User: A serine at the start of a helix sits amid the site on my target, an anti-sigma factor antagonist from the Bacteroidota/Chlorobiota group. How does my nanobody meet it?

Target sequence: MQFSEERTGKFYVLNVSGRLDASTSSSFEEKLTSIIDSGEKNILINFKELDYISSMGLRVLLQAAKKVKVSQGSISLCEMKDNILEVFDIAGFTQVFQIYKTYNDAVA

Starting nanobody: QVQLVESGGGLVQVGGSLRLSCVVSGSVSDILRVGWYRQAPGKRREMVADIILGFLTDYAGSVKGRFTISRDNAKKTSYLQMNNVKPEDTGVYYCRLRRRPDYWGQGTQVTVSS

A model of the two together, with the target as the first chain:
């Protein structure tokens, strides 16, 4: 599980690679909490290099979205592989998150 | 392949309790979304309870407050705790694993007697 971070316009961009599972979900939660607590309100998560997401990983993401919404912010997602998007669809979350097919669409 | 086996059905008196289990076997690493359905004689199969991510629950109005769905992902098992059962709870109970395609169990009979 690796993270990289950048800023593009109003967005604080978190690039995530590897697997979001029970063993890595706490690192993901800590990273997202740190970004939100630092005051970032427009967070974009780039899933281009994410290979797997579990129910625990999705739960962390939902909690982060709720937390940032309290601060009048949002979390957007982009670059999901088909297998990742399928997990969101099965869970019923494709209407919960603003999901962009490409990074460029998300930051435009 | 994925298989679902329900168990725990049987005869229960009105006002009593029963716990159903649905064990998922096969190549599944995460039972992300699983539900319980029931079918009374001569009626359509109806949703009873659904659980997503192990904590987001939804219940039919007729069972809300009486039934509790849960999941143990490590055991690949969903549970339906049925409390304060009523005659209208009689039927065959099926578990459903949401996938592409969905998987269904063979069902377990619950009979509520007075």
């Amino acid at each position: 599980m690796q993270f990289s971070e950048e800023r593009t316009g109003k967005f604080y961009v978190l690039n995530v690679s590897g697997r979001l599972d029970a063993s890595t979900s706490s690192s993901f939660e800590e990273k997202l909490t740190s970004i939100i607590d630092s005051g970032e309100k427009n967070i974009l998560i780039n899933f281009k290099e994410l290979d797997y997401i579990s129910s625990m990983g999705l739960r962390v993401l939902l909690q982060a979205a709720k937390k940032v919404k309290v601060s009048q912010g949002s979390i957007s997602l982009c670059e999901m592989k088909d297998n990742i998007l399928e997990v969101f669809d099965i869970a019923g979350f494709t209407q919960v998150f603003q999901i962009y097919k490409t990074y460029n669409d998300a930051v435009a | 392949q994925v298989q679902l086996v329900e168990s725990g059905g049987g005869l229960v008196q009105v006002g009593g309790s029963l716990r159903l289990s649905c064990v998922v076997s096969g190549s599944v690493s995460d039972i992300l979304r699983v539900g319980w359905y029931r079918q009374a004689p001569g009626k359509r199969r109806e949703m009873v309870a659904d659980i997503i991510l192990g904590f987001l629950t939804d219940y039919a109005g007729s069972v809300k407050g009486r039934f509790t769905i849960s999941r143990d992902n490590a055991k690949k098992t969903s549970y339906l705790q049925m409390n304060n059962v009523k005659p209208e709870d009689t039927g065959v109970y099926y578990c459903r694993l949401r996938r592409r395609p969905d998987y269904w169990g063979q069902g377990t009979q619950v009979t509520v007697s007075s």

Advisor: Every structure and effect described here comes from a model's prediction of the interface, not from measurement. Numbering runs sequentially along each chain, with no antibody scheme.

That serine, target S55, hydrogen-bonds with binder D30 and framework R71 and touches binder L32 and L53. Nearby, CDR1 and CDR2 cover the target's nonpolar L58, I90, A91 and F93, while CDR3 reaches its acidic E86 and D89. Each variant is compared with the reference, the best design so far, beginning with this one.

User: What does R to L at position 98 do?

Advisor: Computed binding goes down sharply. In the reference, this CDR3 arginine only grazes target I90, yet with leucine the model cannot place the nanobody reliably. So slight a contact does not explain the loss.

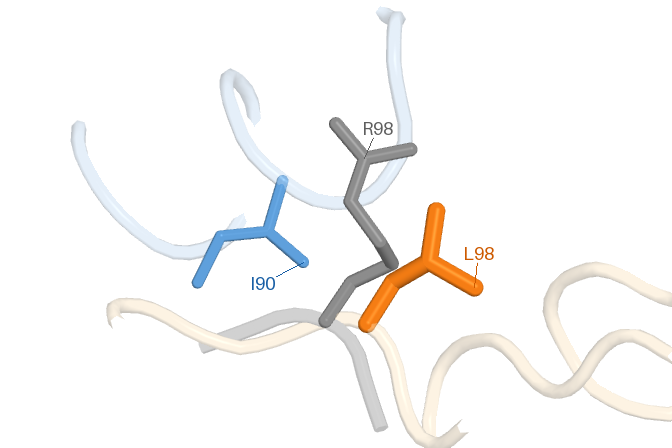
R to L at position 98 beside target I90, with the old side chain gray, the new one orange and target residues blue. Only one of the repeated predictions is pictured each time, with dashes for its possible hydrogen bonds; the description keeps to bonds found in a majority of the models.

User: And S to T at position 29 with F to V at position 55?

Advisor: Predicted binding is weaker. In CDR1, T29 keeps the hydrogen bond to target Y52. In CDR2, V55 still rests against target R59, which binder L53 now touches too. Valine may cover that arginine less well than a ring does, but this pair alone cannot assign blame.

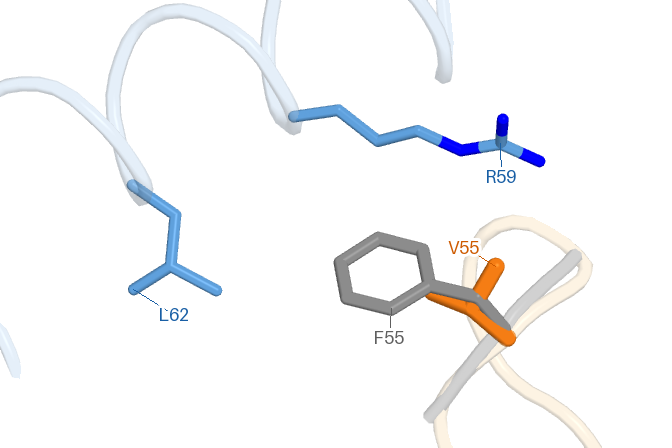
F to V at position 55, with target R59 and L62.

User: How about S to N at position 29 plus R to I at position 33?

Advisor: This variant is far less likely to bind, by the model. These CDR1 residues originally hydrogen-bond to target Y52 and the backbone of target I90, respectively, and no dependable arrangement emerges after the edits. An isoleucine side chain cannot donate that second bond, though either edit could be responsible.

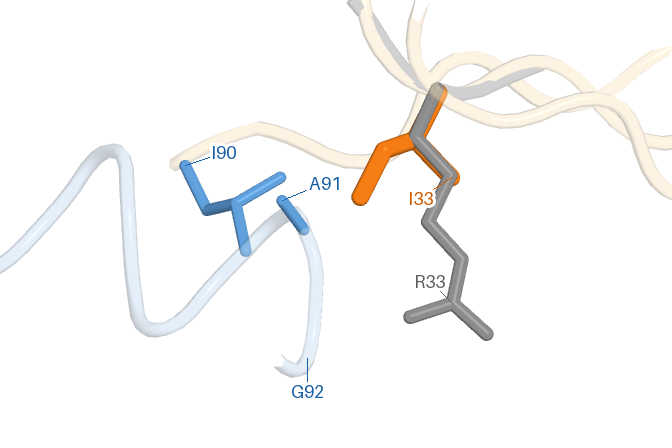
R to I at position 33, overlaid on the reference pose near target I90, A91 and G92.

User: What happens with L to F at position 53?

Advisor: The edit is predicted to be very damaging. This CDR2 leucine nestles among target S55, L58 and F93, and phenylalanine leaves the docking uncertain. Both are hydrophobic, so the ring's bulk or shape is the likely problem.

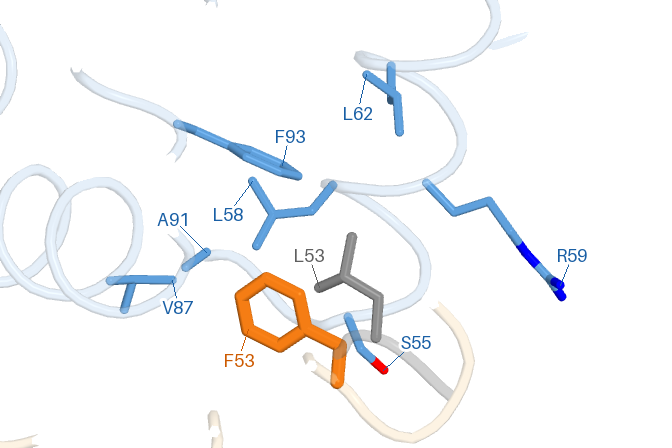
L to F at position 53, with target residues including S55, L58 and F93.

User: And D to Q at position 30?

Advisor: Computed binding goes down. The CDR1 aspartate bonds to both backbone and side chain of target S55. Glutamine reaches the backbones of target I53 and S55 and touches S54, but misses the S55 hydroxyl, while binder L32 loses target A91. The shorter carboxylate seems better matched to this helix end.

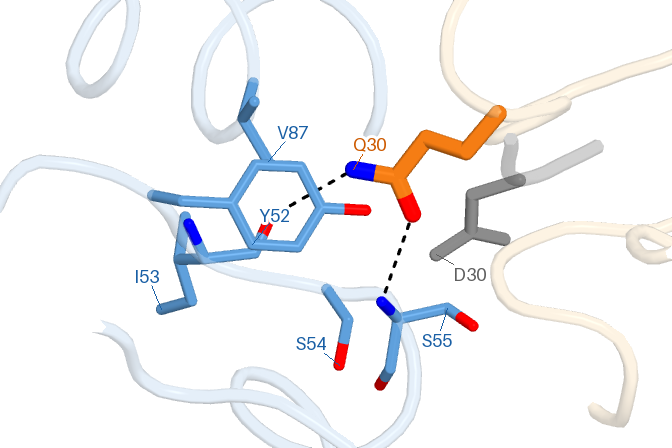
D to Q at position 30, near target I53, S54 and S55.

User: What of I to F at position 52 with F to S at position 55?

Advisor: Predicted binding is much weaker. In the reference, these CDR2 residues lie against target A91 and R59, respectively; the variant has no trustworthy placement. Crowding at the first position, lost cover at the second, or both could account for it.

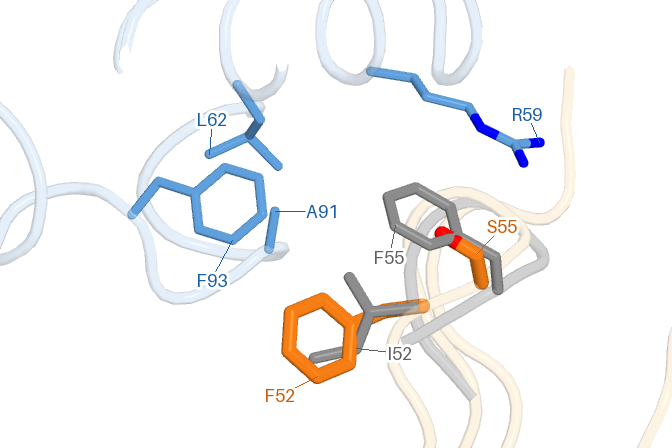
I to F at position 52 and F to S at position 55, overlaid on the reference pose near target R59, A91 and F93.

User: What about L to I at position 32?

Advisor: Computed binding goes up, and this variant becomes the reference. The CDR1 residue keeps target S55, I90 and A91 and adds V87. Branching closer to the backbone apparently suits this largely nonpolar surface, without any extra volume.

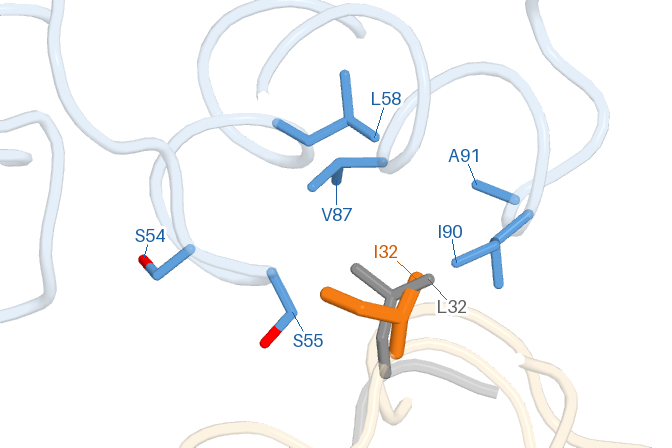
L to I at position 32, among target S55, V87, I90 and A91.

User: And D to Y at position 30?

Advisor: It is predicted to be very harmful. Tyrosine trades aspartate's contacts with target S54 and S55 for a bond to the target's I53 backbone. Binder S29, I32 and R100 also lose target Y52, S55 and E86, respectively, suggesting that the large ring shifts the whole interface.

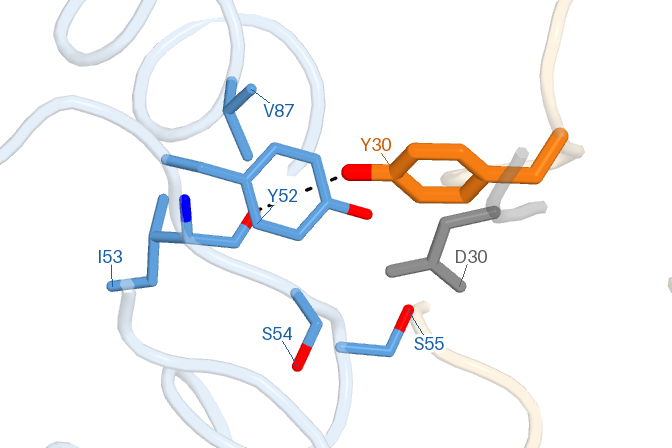
D to Y at position 30, near target Y52, I53, S54 and S55.

User: How does L to I at position 56 fare?

Advisor: The edit is predicted to be tolerated, with about the same result, so the reference keeps leucine. Either side chain in this CDR2 position leans on target F93, a contact that seems indifferent to where the branch lies.

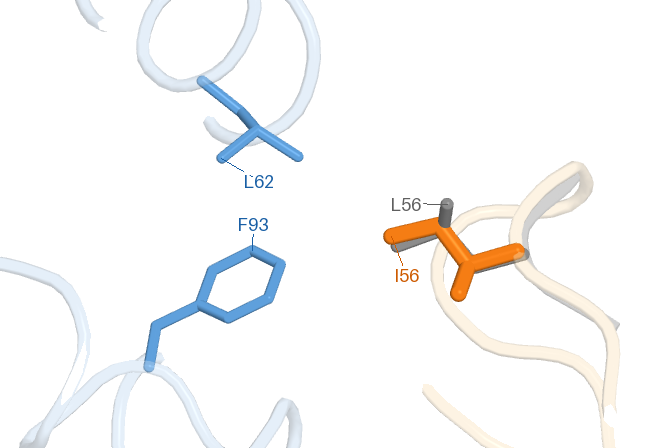
L to I at position 56, with target L62 and F93.

User: What about L to A at position 53 with R to M at position 98?

Advisor: The pair is less likely to bind, by the model. Alanine retains target S55 but loses L58 and F93, while methionine, like arginine, only brushes target I90. Binder I32 and F55 pick up target L58 and L62, respectively. Lost hydrophobic contact is a plausible cause, although the edits are not separated.

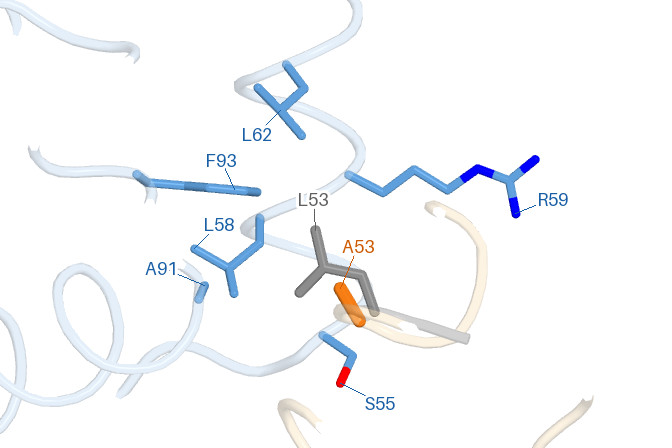
L to A at position 53, near target S55, L58, L62 and F93.

User: And I to L at position 32 with L to K at position 53?

Advisor: Computed binding falls steeply, and the model settles on no convincing complex. Restoring L32 undoes the earlier gain, which came with contact to target V87. The further loss probably reflects lysine's charge where leucine meets target L58 and F93.

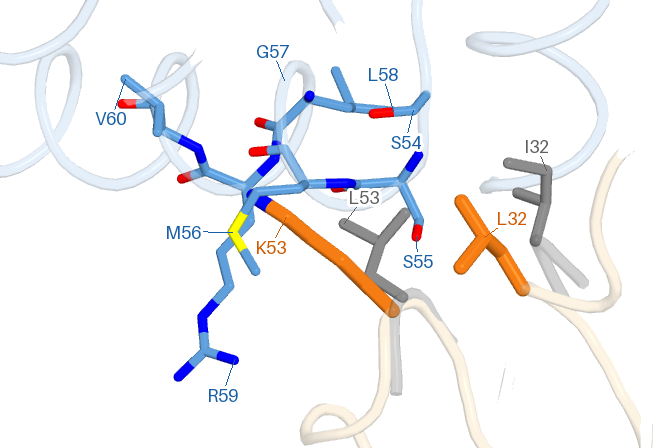
I to L at position 32 and L to K at position 53, overlaid on the reference pose near target S55, L58 and R59.

User: What do D to E at position 30 and I to T at position 32 do?

Advisor: Together they are predicted to be highly damaging, leaving no reliable contacts to inspect. Glutamate may overshoot aspartate's bonds to target S55, and threonine brings a hydroxyl where isoleucine meets target V87, I90 and A91. Either could matter.

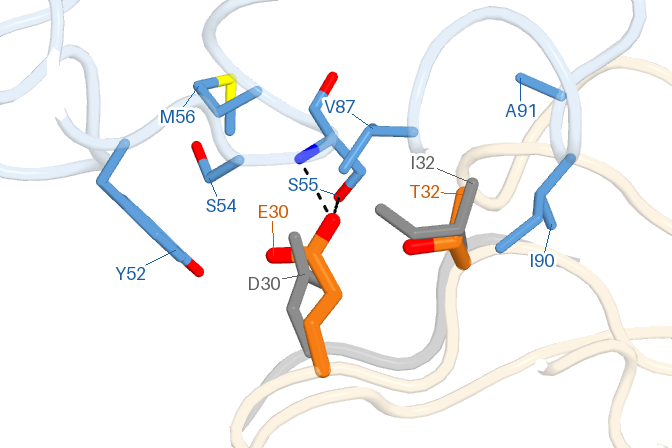
D to E at position 30 and I to T at position 32, near target S55, V87 and I90.

User: And S to T at position 29 alone?

Advisor: Predicted binding is essentially unchanged, and the reference keeps serine. The hydrogen bond to target Y52 fades to a glancing touch, so it appears dispensable. This also points toward V55 as the trouble in the earlier pair, though the reference has since changed.

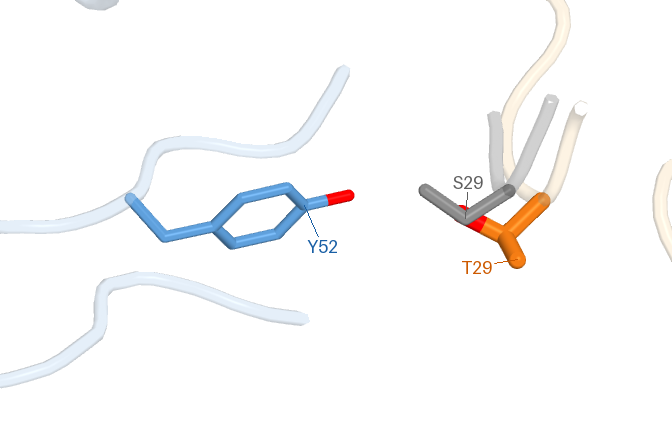
S to T at position 29, beside target Y52.

User: What about I to D at position 32?

Advisor: By the model, this variant is much less likely to bind, and its position on the target is unresolved. Isoleucine's neighbors include target V87, I90 and A91, whose side chains presumably cannot repay the cost of stripping water from a carboxylate.

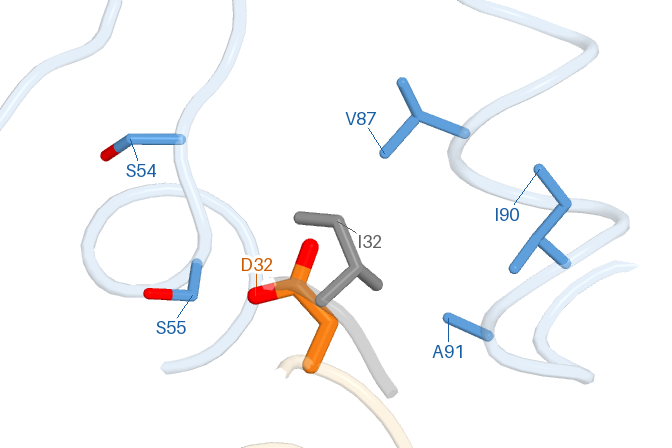
I to D at position 32, among target S55, V87, I90 and A91.

User: How about I to V at position 52 with R to S at position 99?

Advisor: Predicted binding is stronger, and both edits enter the reference. V52 keeps target A91 and adds F93. In CDR3, S99 skims target I90 just as arginine does, while neighboring R100 now settles against it. Smaller side chains may allow a closer fit, but neither edit can be credited alone.

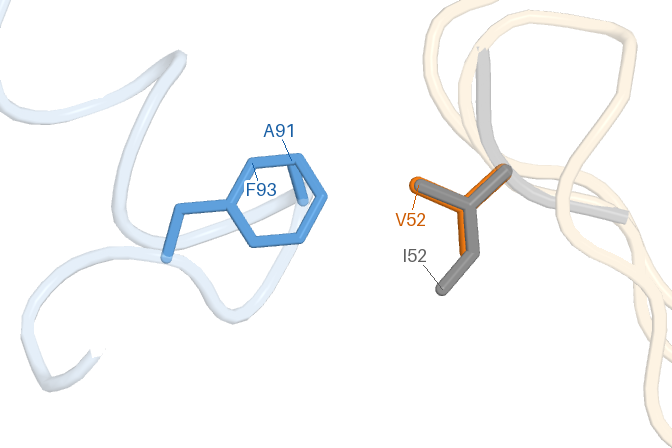
I to V at position 52, with target A91 and F93.

User: And L to Y at position 53?

Advisor: Computed binding drops a long way. Tyrosine keeps target S55 and L58 but loses F93. Although binder F55 gains target S55 and L58, binder D30 loses target S54 and its bond to the S55 backbone, and binder S29 loses its bond to target Y52. As with phenylalanine, a ring seems to fit poorly.

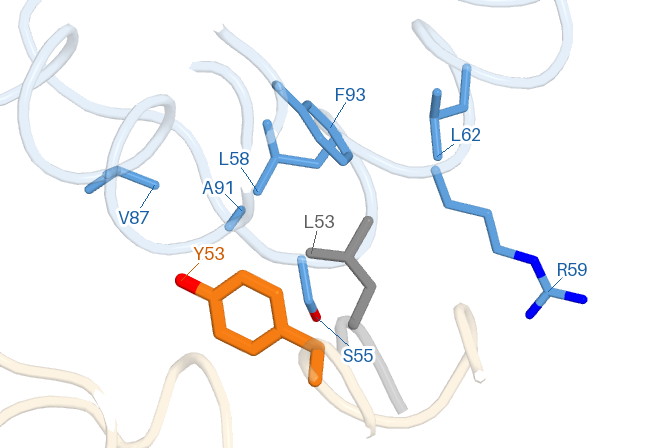
L to Y at position 53, near target S55, L58 and F93.

User: What does R to S at position 100 do?

Advisor: It is predicted to be harmful. This CDR3 arginine lies along target E86 and I90 and forms a salt bridge with target D89. Serine offers only a hydrogen bond to E86, so both reach and charge probably count.

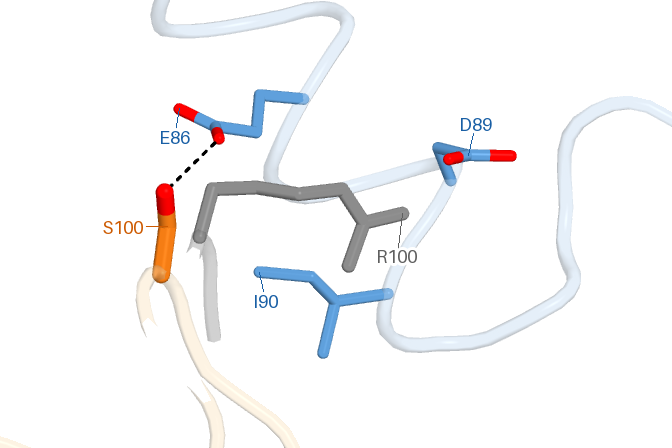
R to S at position 100, with target E86, D89 and I90.

User: And R to H at position 33?

Advisor: Predicted binding is far weaker. Histidine preserves the bond to the backbone of target I90 but loses arginine's packing there, and binder I32 loses target S55. The hydrogen bond alone appears insufficient.

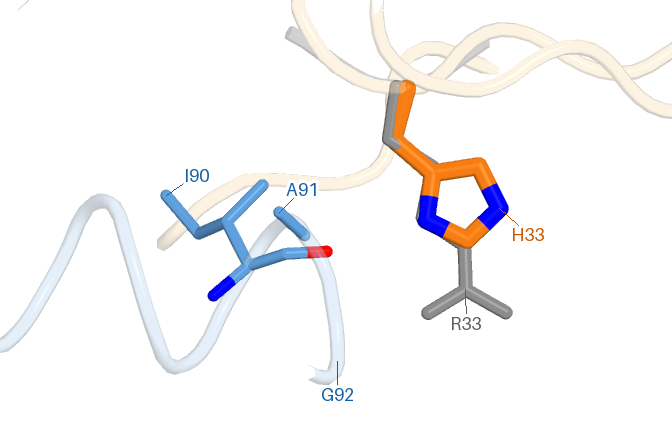
R to H at position 33, with target I90, A91 and G92.

User: What about L to G at position 53 with F to L at position 55?

Advisor: Computed binding goes down heavily, with no credible docking. Glycine removes the side chain that meets target S55, L58 and F93, and leucine replaces the ring against target R59. Both may erode CDR2's fit, in unknown shares.

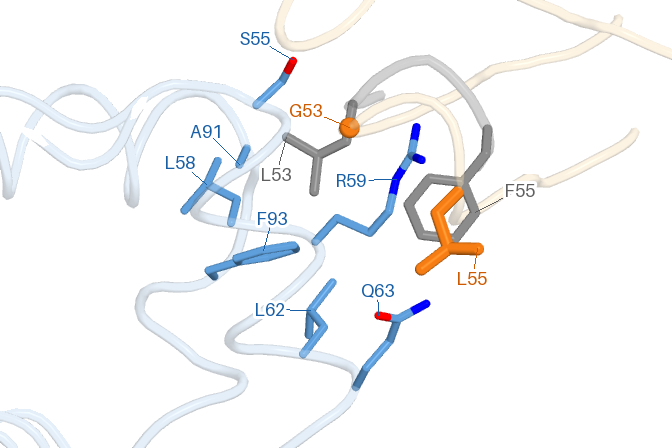
L to G at position 53 and F to L at position 55, near target L58, R59 and F93.

User: Which design comes out best, and what does this target want?

Advisor: The best carries L to I at position 32, I to V at position 52 and R to S at position 99. Its predicted binding is much stronger than the starting design's, and its interface is modelled with confidence.

Final sequence: QVQLVESGGGLVQVGGSLRLSCVVSGSVSDIIRVGWYRQAPGKRREMVADIVLGFLTDYAGSVKGRFTISRDNAKKTSYLQMNNVKPEDTGVYYCRLRSRPDYWGQGTQVTVSS

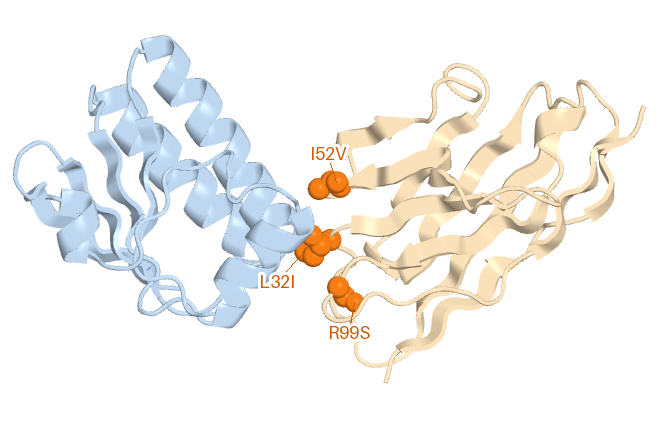
The final complex, with the target pale blue, the binder pale orange and side chains that differ from the start as orange spheres.

The predictions favor closely fitted aliphatic side chains over the target's L58, V87, I90, A91 and F93. On the binder, that means isoleucine at 32, leucine at 53, leucine or isoleucine at 56, and valine at 52, seen only alongside S99. Around these, they favor a short D30 bonding to target S55, R33 both bonding to and covering target I90, R100 pairing with target D89, and probably a ring at 55 against target R59.

Binder position 29 accepts serine or threonine, while R98 seems worth keeping despite its slight contact. The predictions argue against rings at binder position 53, polar residues at 32 and longer side chains at 30. Less certainly, since the evidence comes from paired edits, they also discourage shrinking or charging 53 and enlarging 52.